The target is a bacterial DUF6922 domain-containing protein.

Target sequence: MSNRKVPLPELLRPLFWDTDFDHLRIPDHKQYIIERVLEYGDDEAVRWLWHTFGPSAIADVVRRSRAISPNTANLWALVLSIPREDIRCFSRHFRTTSKSF

Starting binder sequence: RSSLREELREKFEENFSKFKENFKEMMRERGGDDDEEEDEEEFLRYKRKFYAIIDYIINIALD

This is the structural model for those sequences.
Amino acid sequence: MSNRKVPLPELLRPLFWDTDFDHLRIPDHKQYIIERVLEYGDDEAVRWLWHTFGPSAIADVVRRSRAISPNTANLWALVLSIPREDIRCFSRHFRTTSKSF
Amino acid sequence: RSSLREELREKFEENFSKFKENFKEMMRERGGDDDEEEDEEEFLRYKRKFYAIIDYIINIALD
């Protein structure tokens, strides 16, 4: 057992076009990695995510994230059977219909 | 097994109808107007992603 930091597989590189992909590590960037794959990942990336973290860890990110879009959160809530009231992204401002911030 | 697969798929498809309703409301709240052509193209991308994801998840859940 060790605190080994795991680099990301190359299949994920296109999802991280705006950051230093080669320095991303699990567990250091776990939430960020999960958020990006949820938002932009294809089926290969999602397969990797599910195998690597499991549905429980993914659901935790969907519930708490403020970085994924509301449509992505809505999609994954349906996939993972997460009640809408558990999702922070929906409980803040999306029912108010205020102008963007 | 095939019956369970159908039940899971029907459940996901029912939930996807709710996604469509929520998607249109969210696009309006983003300051978009009623440009349905752009909204429909974005919606179709989410629809393709949704069905690819649920097919994968259903297969591993039944294995």

All structures and binding effects described here are inferred by computation rather than observed in experiments.

The model says A52->S leaves the interface with the target about as strong as before. In the binder's second helix, A52 has no steady partner, and serine only grazes target D43. The starting design remains the template, the best design so far and the basis for the next mutant.

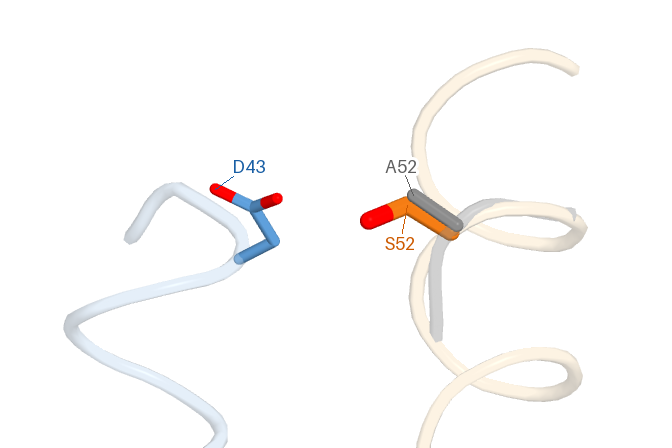
A52->S beside target D43, with the old side chain in gray, the new one in orange and target residues in blue. In every panel, a dashed line is a polar contact in that particular model; the text follows the consensus of the predictions, so the two can differ.

What is modeled next is I53->L + Y56->E + I57->M, and it appears to impair binding. In the template, these second-helix residues cover a largely hydrophobic surface: I53 meets target V46, W76 and V79, Y56 meets target R47 and W50, and I57 also rests against W50. The mutant cannot be placed reliably and is set aside. Exchanging an aromatic ring for a carboxylate beside tryptophan may be costly, but no substitution is isolated.

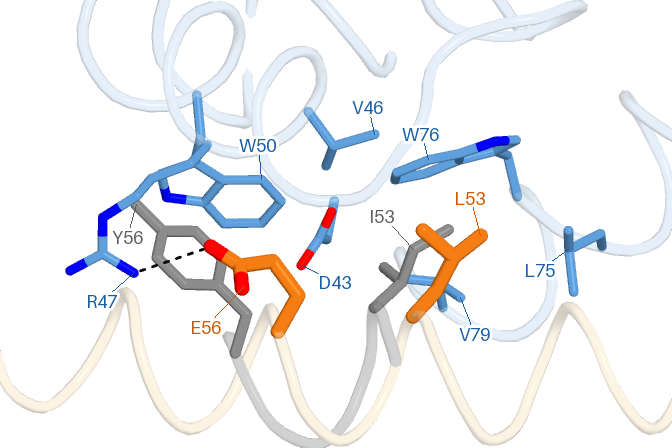
I53->L and Y56->E with target D43, V46, R47, W50, L75, W76 and V79.

M26->N, in the binder's first helix, is predicted to favor binding. Methionine lies against target P70, N71 and F90. Asparagine gives up F90, keeps P70 and hydrogen-bonds to N71, suggesting that a matched polar partner is worth more here than a longer nonpolar reach. This mutant becomes the template.

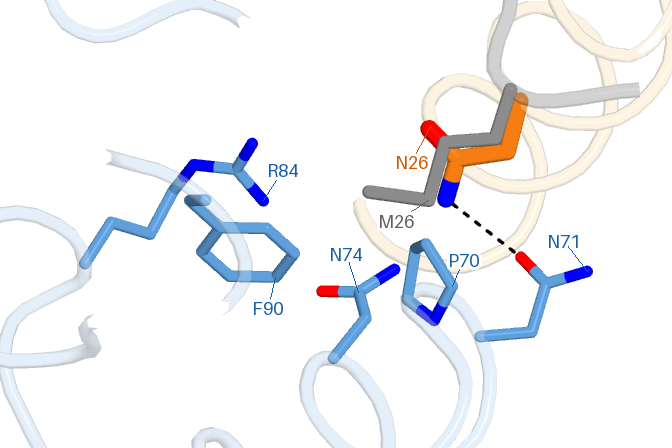
M26->N with target P70, N71, N74, R84 and F90.

The model says N22->L greatly strengthens the interface. Both side chains touch target N74 from the first helix, and the new contacts arise elsewhere: binder Y46 reaches target T72 and L75, and binder K49 reaches target V46. Leucine suits a helix better than asparagine does and may, in this setting, help seat the whole binder. L22 is carried forward.

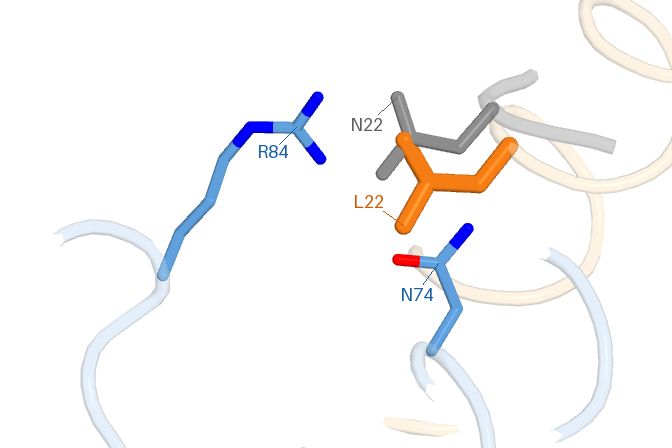
N22->L with target N74 and R84.

Modeled next is F19->Y, which appears to impair binding severely. From the first helix, F19 lies against target N71, N74 and L75, whereas the tyrosine mutant finds no dependable placement. The added hydroxyl may be hard to accommodate where the ring already fits closely. The template keeps F19.

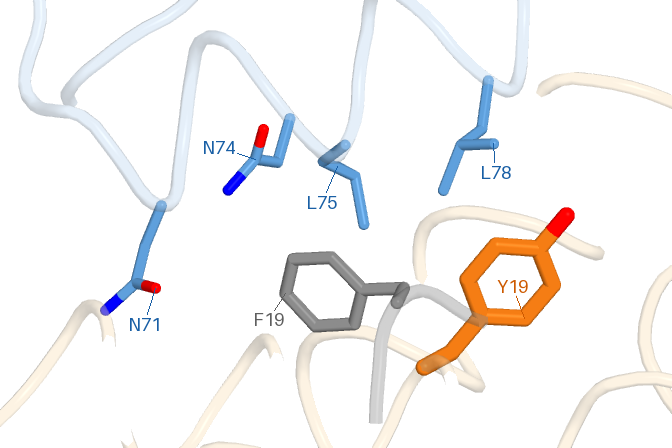
F19->Y, laid onto the earlier design's pose, with target N71, N74, L75 and L78.

F19->L is predicted to disfavor binding strongly. The model again cannot settle on an arrangement to replace the ring's contacts with target N71, N74 and L75. Hydrophobicity alone is evidently insufficient, and a branched side chain may fit this surface less well than a flat ring. The template is unchanged.

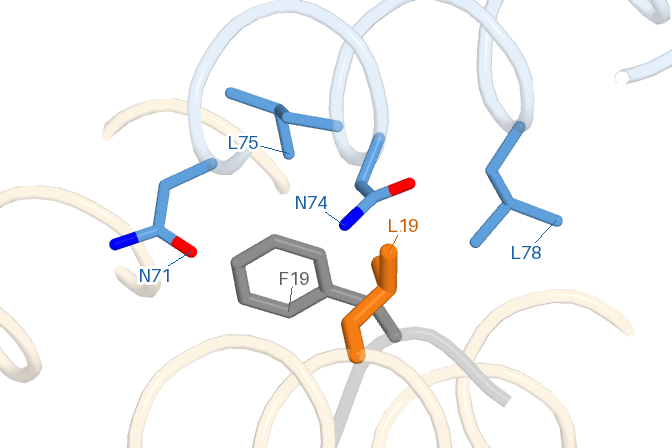
F19->L with target N71, N74, L75 and L78.

The model says F23->L + Y56->T + I60->V greatly weakens the interface. L23 still touches target N71, but T56 keeps only target R47 and loses W50, while V60 moves against both. The binder shifts: its F12 and F50 gain target L78, but its L22 leaves target N74, its Y46 leaves target T72, and its K49 loses a hydrogen bond to the backbone of target L38. Binder K18 also approaches the like charge of target R84. Shrinking these side chains together seems to unseat the helices, and the mutant is dropped.

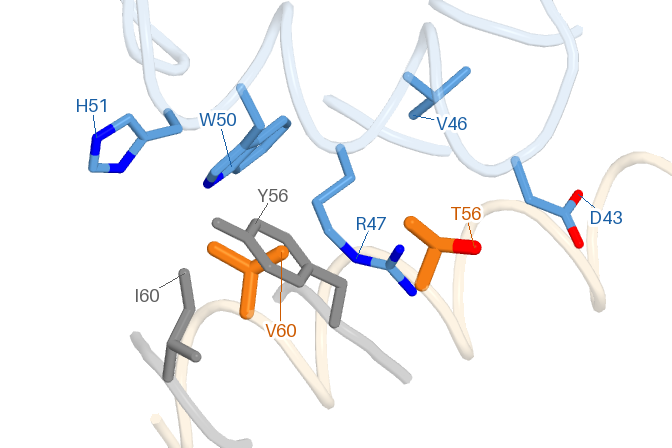
Y56->T and I60->V with target D43, V46, R47, W50 and H51.

When Y56->F is modeled alone, it appears to leave binding essentially unaffected. The ring keeps target R47 and W50 and adds H51, while binder K49, A52 and I53 lose contact with target V46, D43 and W50, respectively. The hydroxyl seems dispensable, with gains and losses roughly balanced. The template retains Y56.

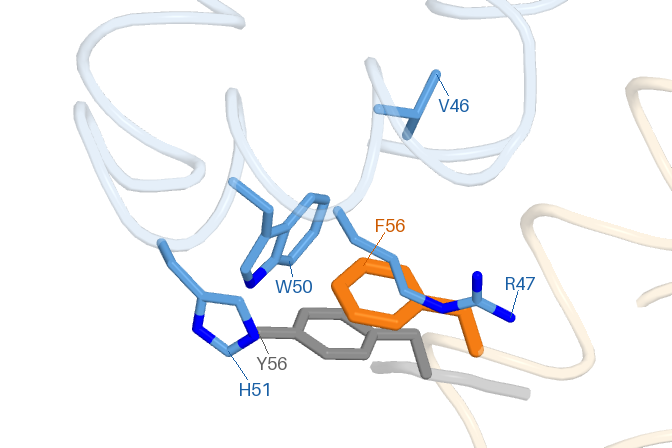
Y56->F with target V46, R47, W50 and H51.

E29->R has a neutral influence on predicted binding. Neither side chain at this first-helix position engages the target steadily, which probably explains why reversing the charge matters so little. It is not adopted here.

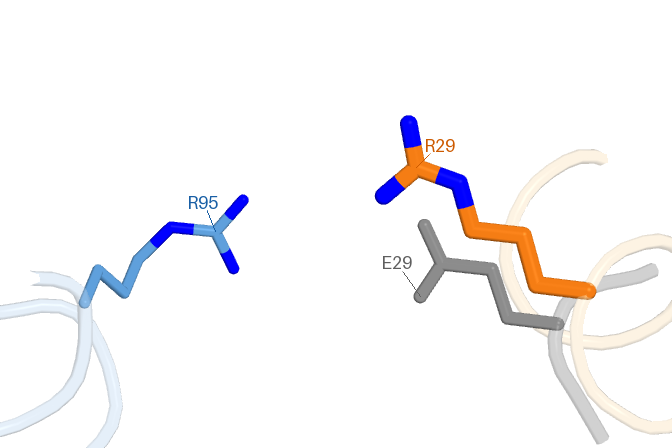
E29->R with target R95.

The model says N15->K + K24->L + Y56->F strengthens the interface. In the first helix, K15 preserves asparagine's contact with target L78 and its hydrogen bond to that residue's backbone, and the longer side chain also bonds to target S81. Position 24 stays clear of the target, and F56 again adds target H51. Binder K49 loses target V46 and a bond to the backbone of target G41, and binder A52 loses target D43. Since Y56->F alone is neutral, the reach of K15 is a plausible but unproven source of the gain. All three substitutions enter the template.

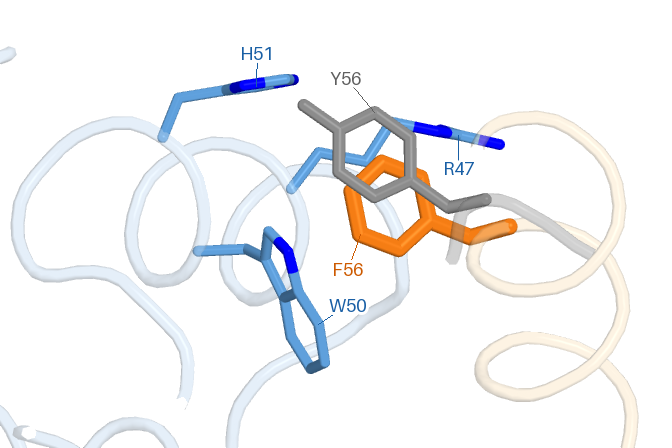
Y56->F with target R47, W50 and H51.

What is modeled now is F19->S + L22->D + F50->Y, and it appears to leave binding about the same. S19 trades the ring's broad coverage for a faint touch on target L78, and D22 only brushes target N71 and N74. In the second helix, Y50 keeps target L75 and V79 and adds L78, which binder K18 releases. Binder N26 settles against target N71, while binder Y46 switches its hydrogen bonds from target S69 and T72 to the backbone of N71 and L75. These rearrangements may compensate, so F19 and L22 are not indispensable in every setting. The template stands.

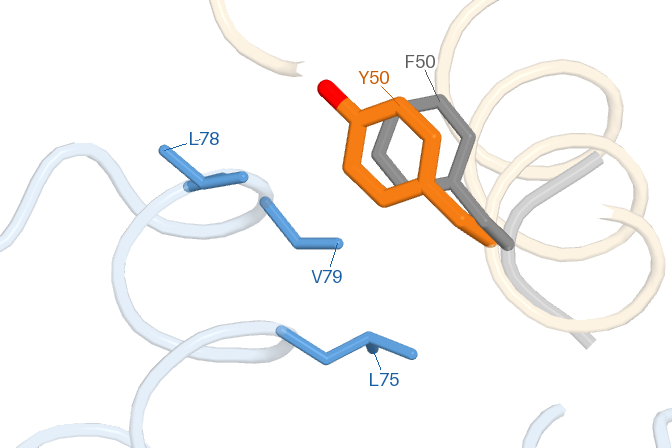
F50->Y with target L75, L78 and V79.

F19->I + F23->Y + F50->M is predicted to disfavor binding strongly. The template's phenylalanines together cover target N71, N74, L75, L78 and V79, and with all three replaced the binder has no reliable position. The result resembles that of F19->L, though the other substitutions may contribute. None is kept.

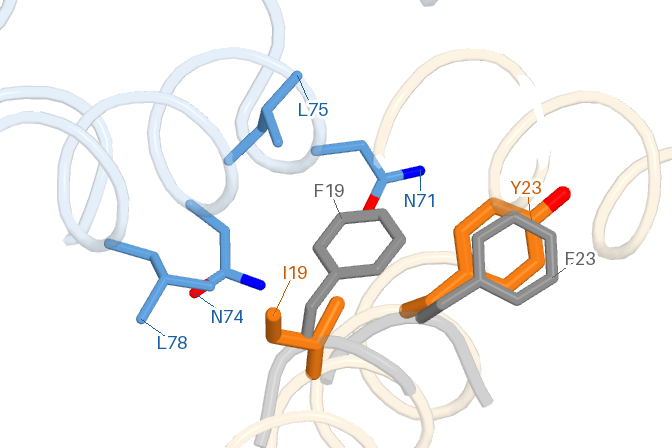
F19->I and F23->Y with target N71, N74, L75 and L78.

The model says L22->Q + F56->L + I57->Y weakens the interface. Q22 still meets target N74, Y57 still meets target W50, and binder A52 gains target D43. L56, however, contacts target V46 and R47 and leaves W50 and H51. As with threonine at this position, removing the ring removes its tryptophan contact, a possible cause of the decline. The template is retained.

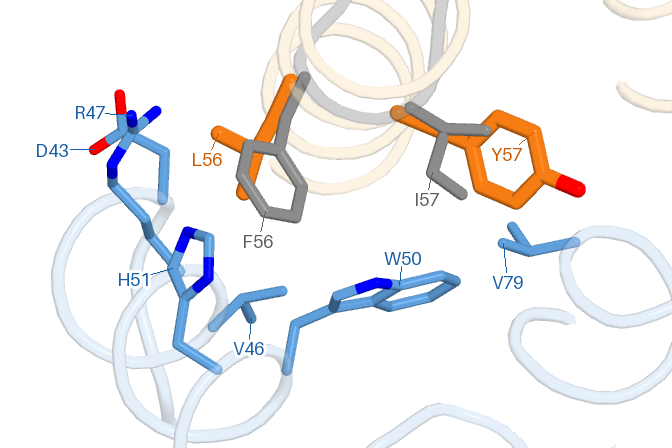
F56->L and I57->Y with target D43, V46, R47, W50, H51 and V79.

Modeled next is F12->L + F19->I + I60->V, which appears to impair binding severely. In the template, F12 and I60 only skim target V79 and W50, respectively, whereas F19 spans target N71, N74, L75 and L78. The mutant's placement is uncertain, and it is discarded. F19->I is the likeliest cause, although it is never tested alone.

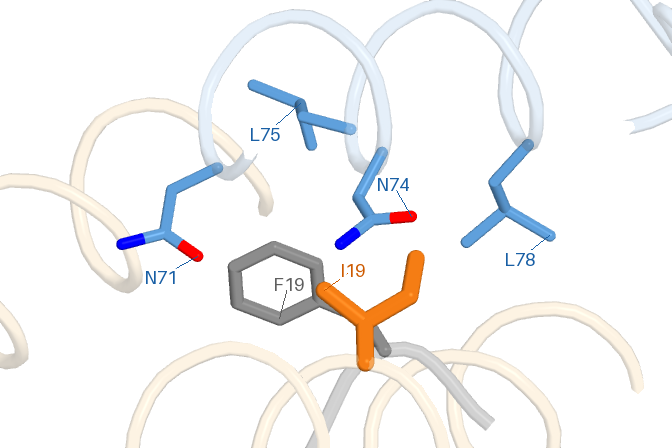
F19->I with target N71, N74, L75 and L78.

R9->Q + E29->R + I60->L is predicted to favor binding. Positions 9 and 29 have no steady target partner before or after. Near the end of the second helix, L60 rests properly against target W50, which isoleucine only skims. Branching farther from the backbone may help it reach the indole ring, though the gain belongs to the set. All three substitutions are carried forward.

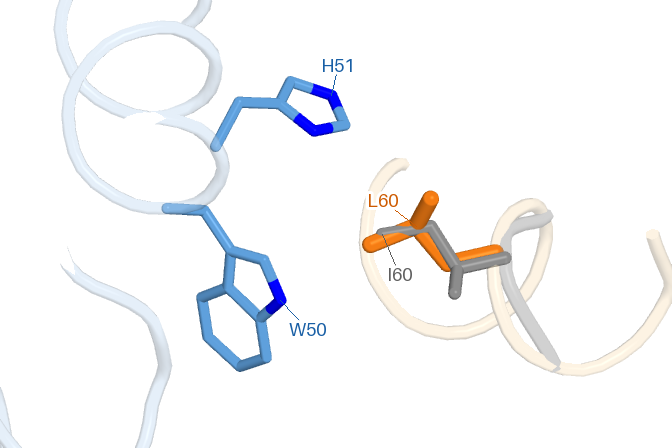
I60->L with target W50 and H51.

The model says A52->S + I54->T + D63->N strengthens the interface. S52 turns a marginal contact with target D43 into a hydrogen bond, a natural pairing of hydroxyl and carboxylate, and binder K49 gains target L75. Position 54 still only grazes target V79, and the terminal position 63 remains unengaged. Because A52->S is neutral in the starting design, any benefit from it probably depends on the surrounding changes. This mutant becomes the template.

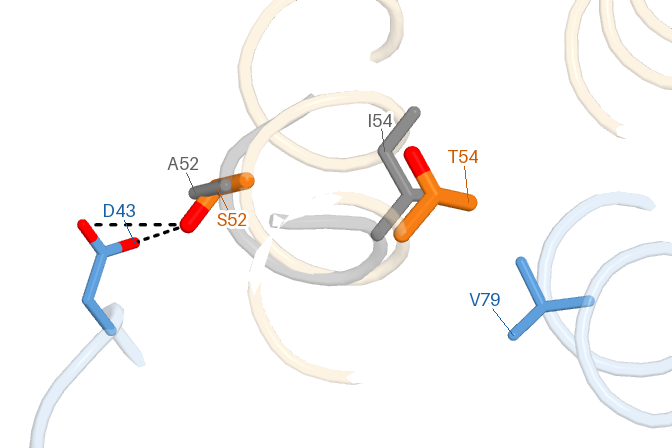
A52->S and I54->T with target D43 and V79.

What is modeled in this case is K18->E, and it appears to leave binding largely unaffected. Both side chains lie against target L78 from the first helix, presumably through their methylene groups, so the terminal charge seems to matter little. K18 stays.

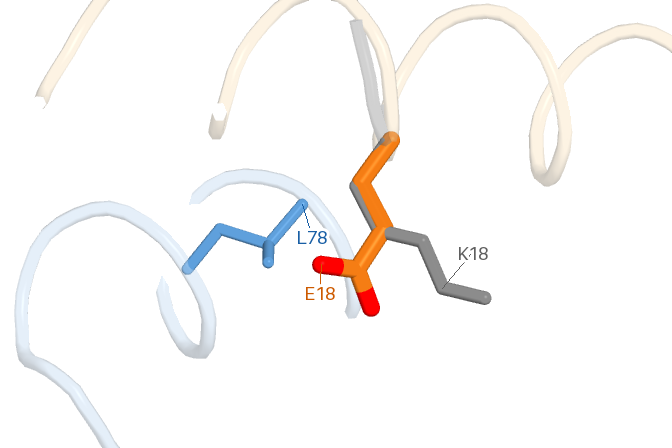
K18->E with target L78.

S17->K has a neutral influence on predicted binding. Neither residue at this first-helix position holds a contact with the target, so the added length and charge apparently go unused. The template keeps S17.

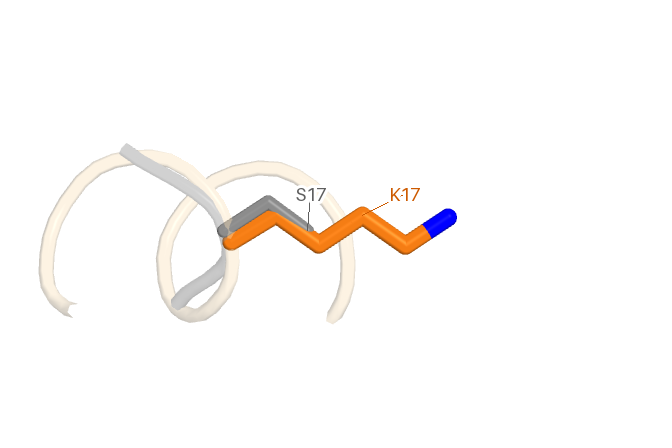
S17->K, with no target residue close enough to be drawn.

The model says K11->M + K18->E + R45->Y leaves the interface about as strong as before. Position 11 remains out of contact, and E18 keeps target L78. In the second helix, Y45 makes a hydrogen bond to the backbone of target E39 that arginine does not, but neighboring binder Y46 loses its close fit against target T72. The gain and loss may cancel, and the mutant is not adopted.

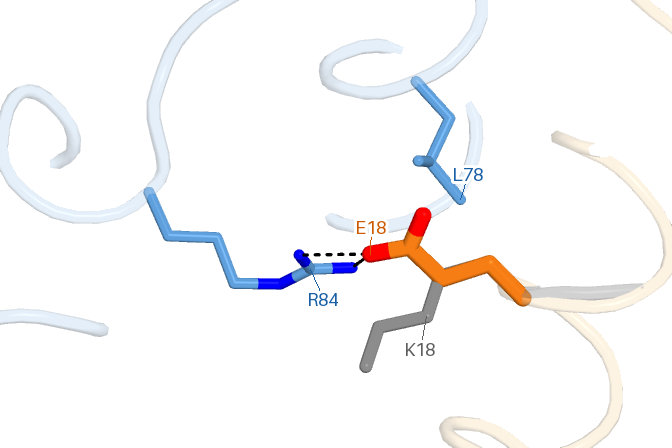
K18->E with target L78 and R84.

The best design overall is the last template, which has a confidently modeled interface and is predicted to bind far better than the start. It carries R9->Q + N15->K + N22->L + K24->L + M26->N + E29->R + A52->S + I54->T + Y56->F + I60->L + D63->N.

Final binder sequence: RSSLREELQEKFEEKFSKFKELFLENMRRRGGDDDEEEDEEEFLRYKRKFYSITDFIINLALN

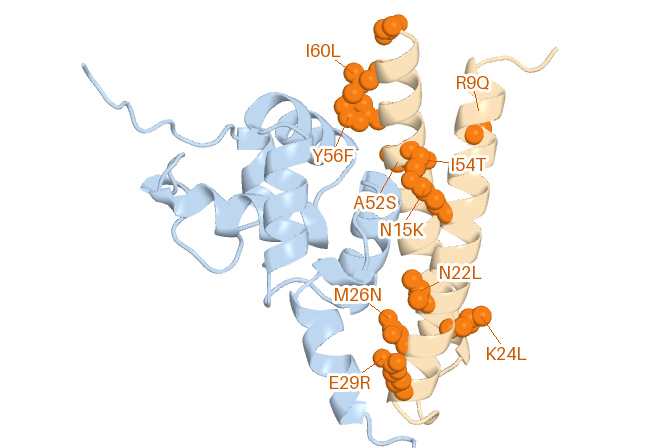
The whole final complex, with the target in pale blue, the binder in pale orange and the side chains that differ from the start as orange spheres.

For this target, the predictions favor a hydrophobic center with polar partners at its edges. Binder F19, F50 and I53 together cover target L75, W76, L78 and V79, while L22 and F23 meet target N74 and N71. Target W50 is best served by an aromatic ring at binder position 56, flanked by I57 and L60. Around this center, the favored design places hydrogen bonds from binder K15 to target S81 and the L78 backbone, from N26 to target N71, from Y46 to target S69 and T72, from K49 to the backbone of target L38 and E39, and from S52 to target D43.

The predictions argue against tyrosine or branched aliphatic side chains at binder position 19, where serine is tolerated in the one combination tried. They also disfavor every combination tried that removes the ring at position 56. Changing the charge at binder positions 17, 18 or 29 alone offers little, and an added hydrogen bond may bring no predicted gain when a neighboring contact is lost.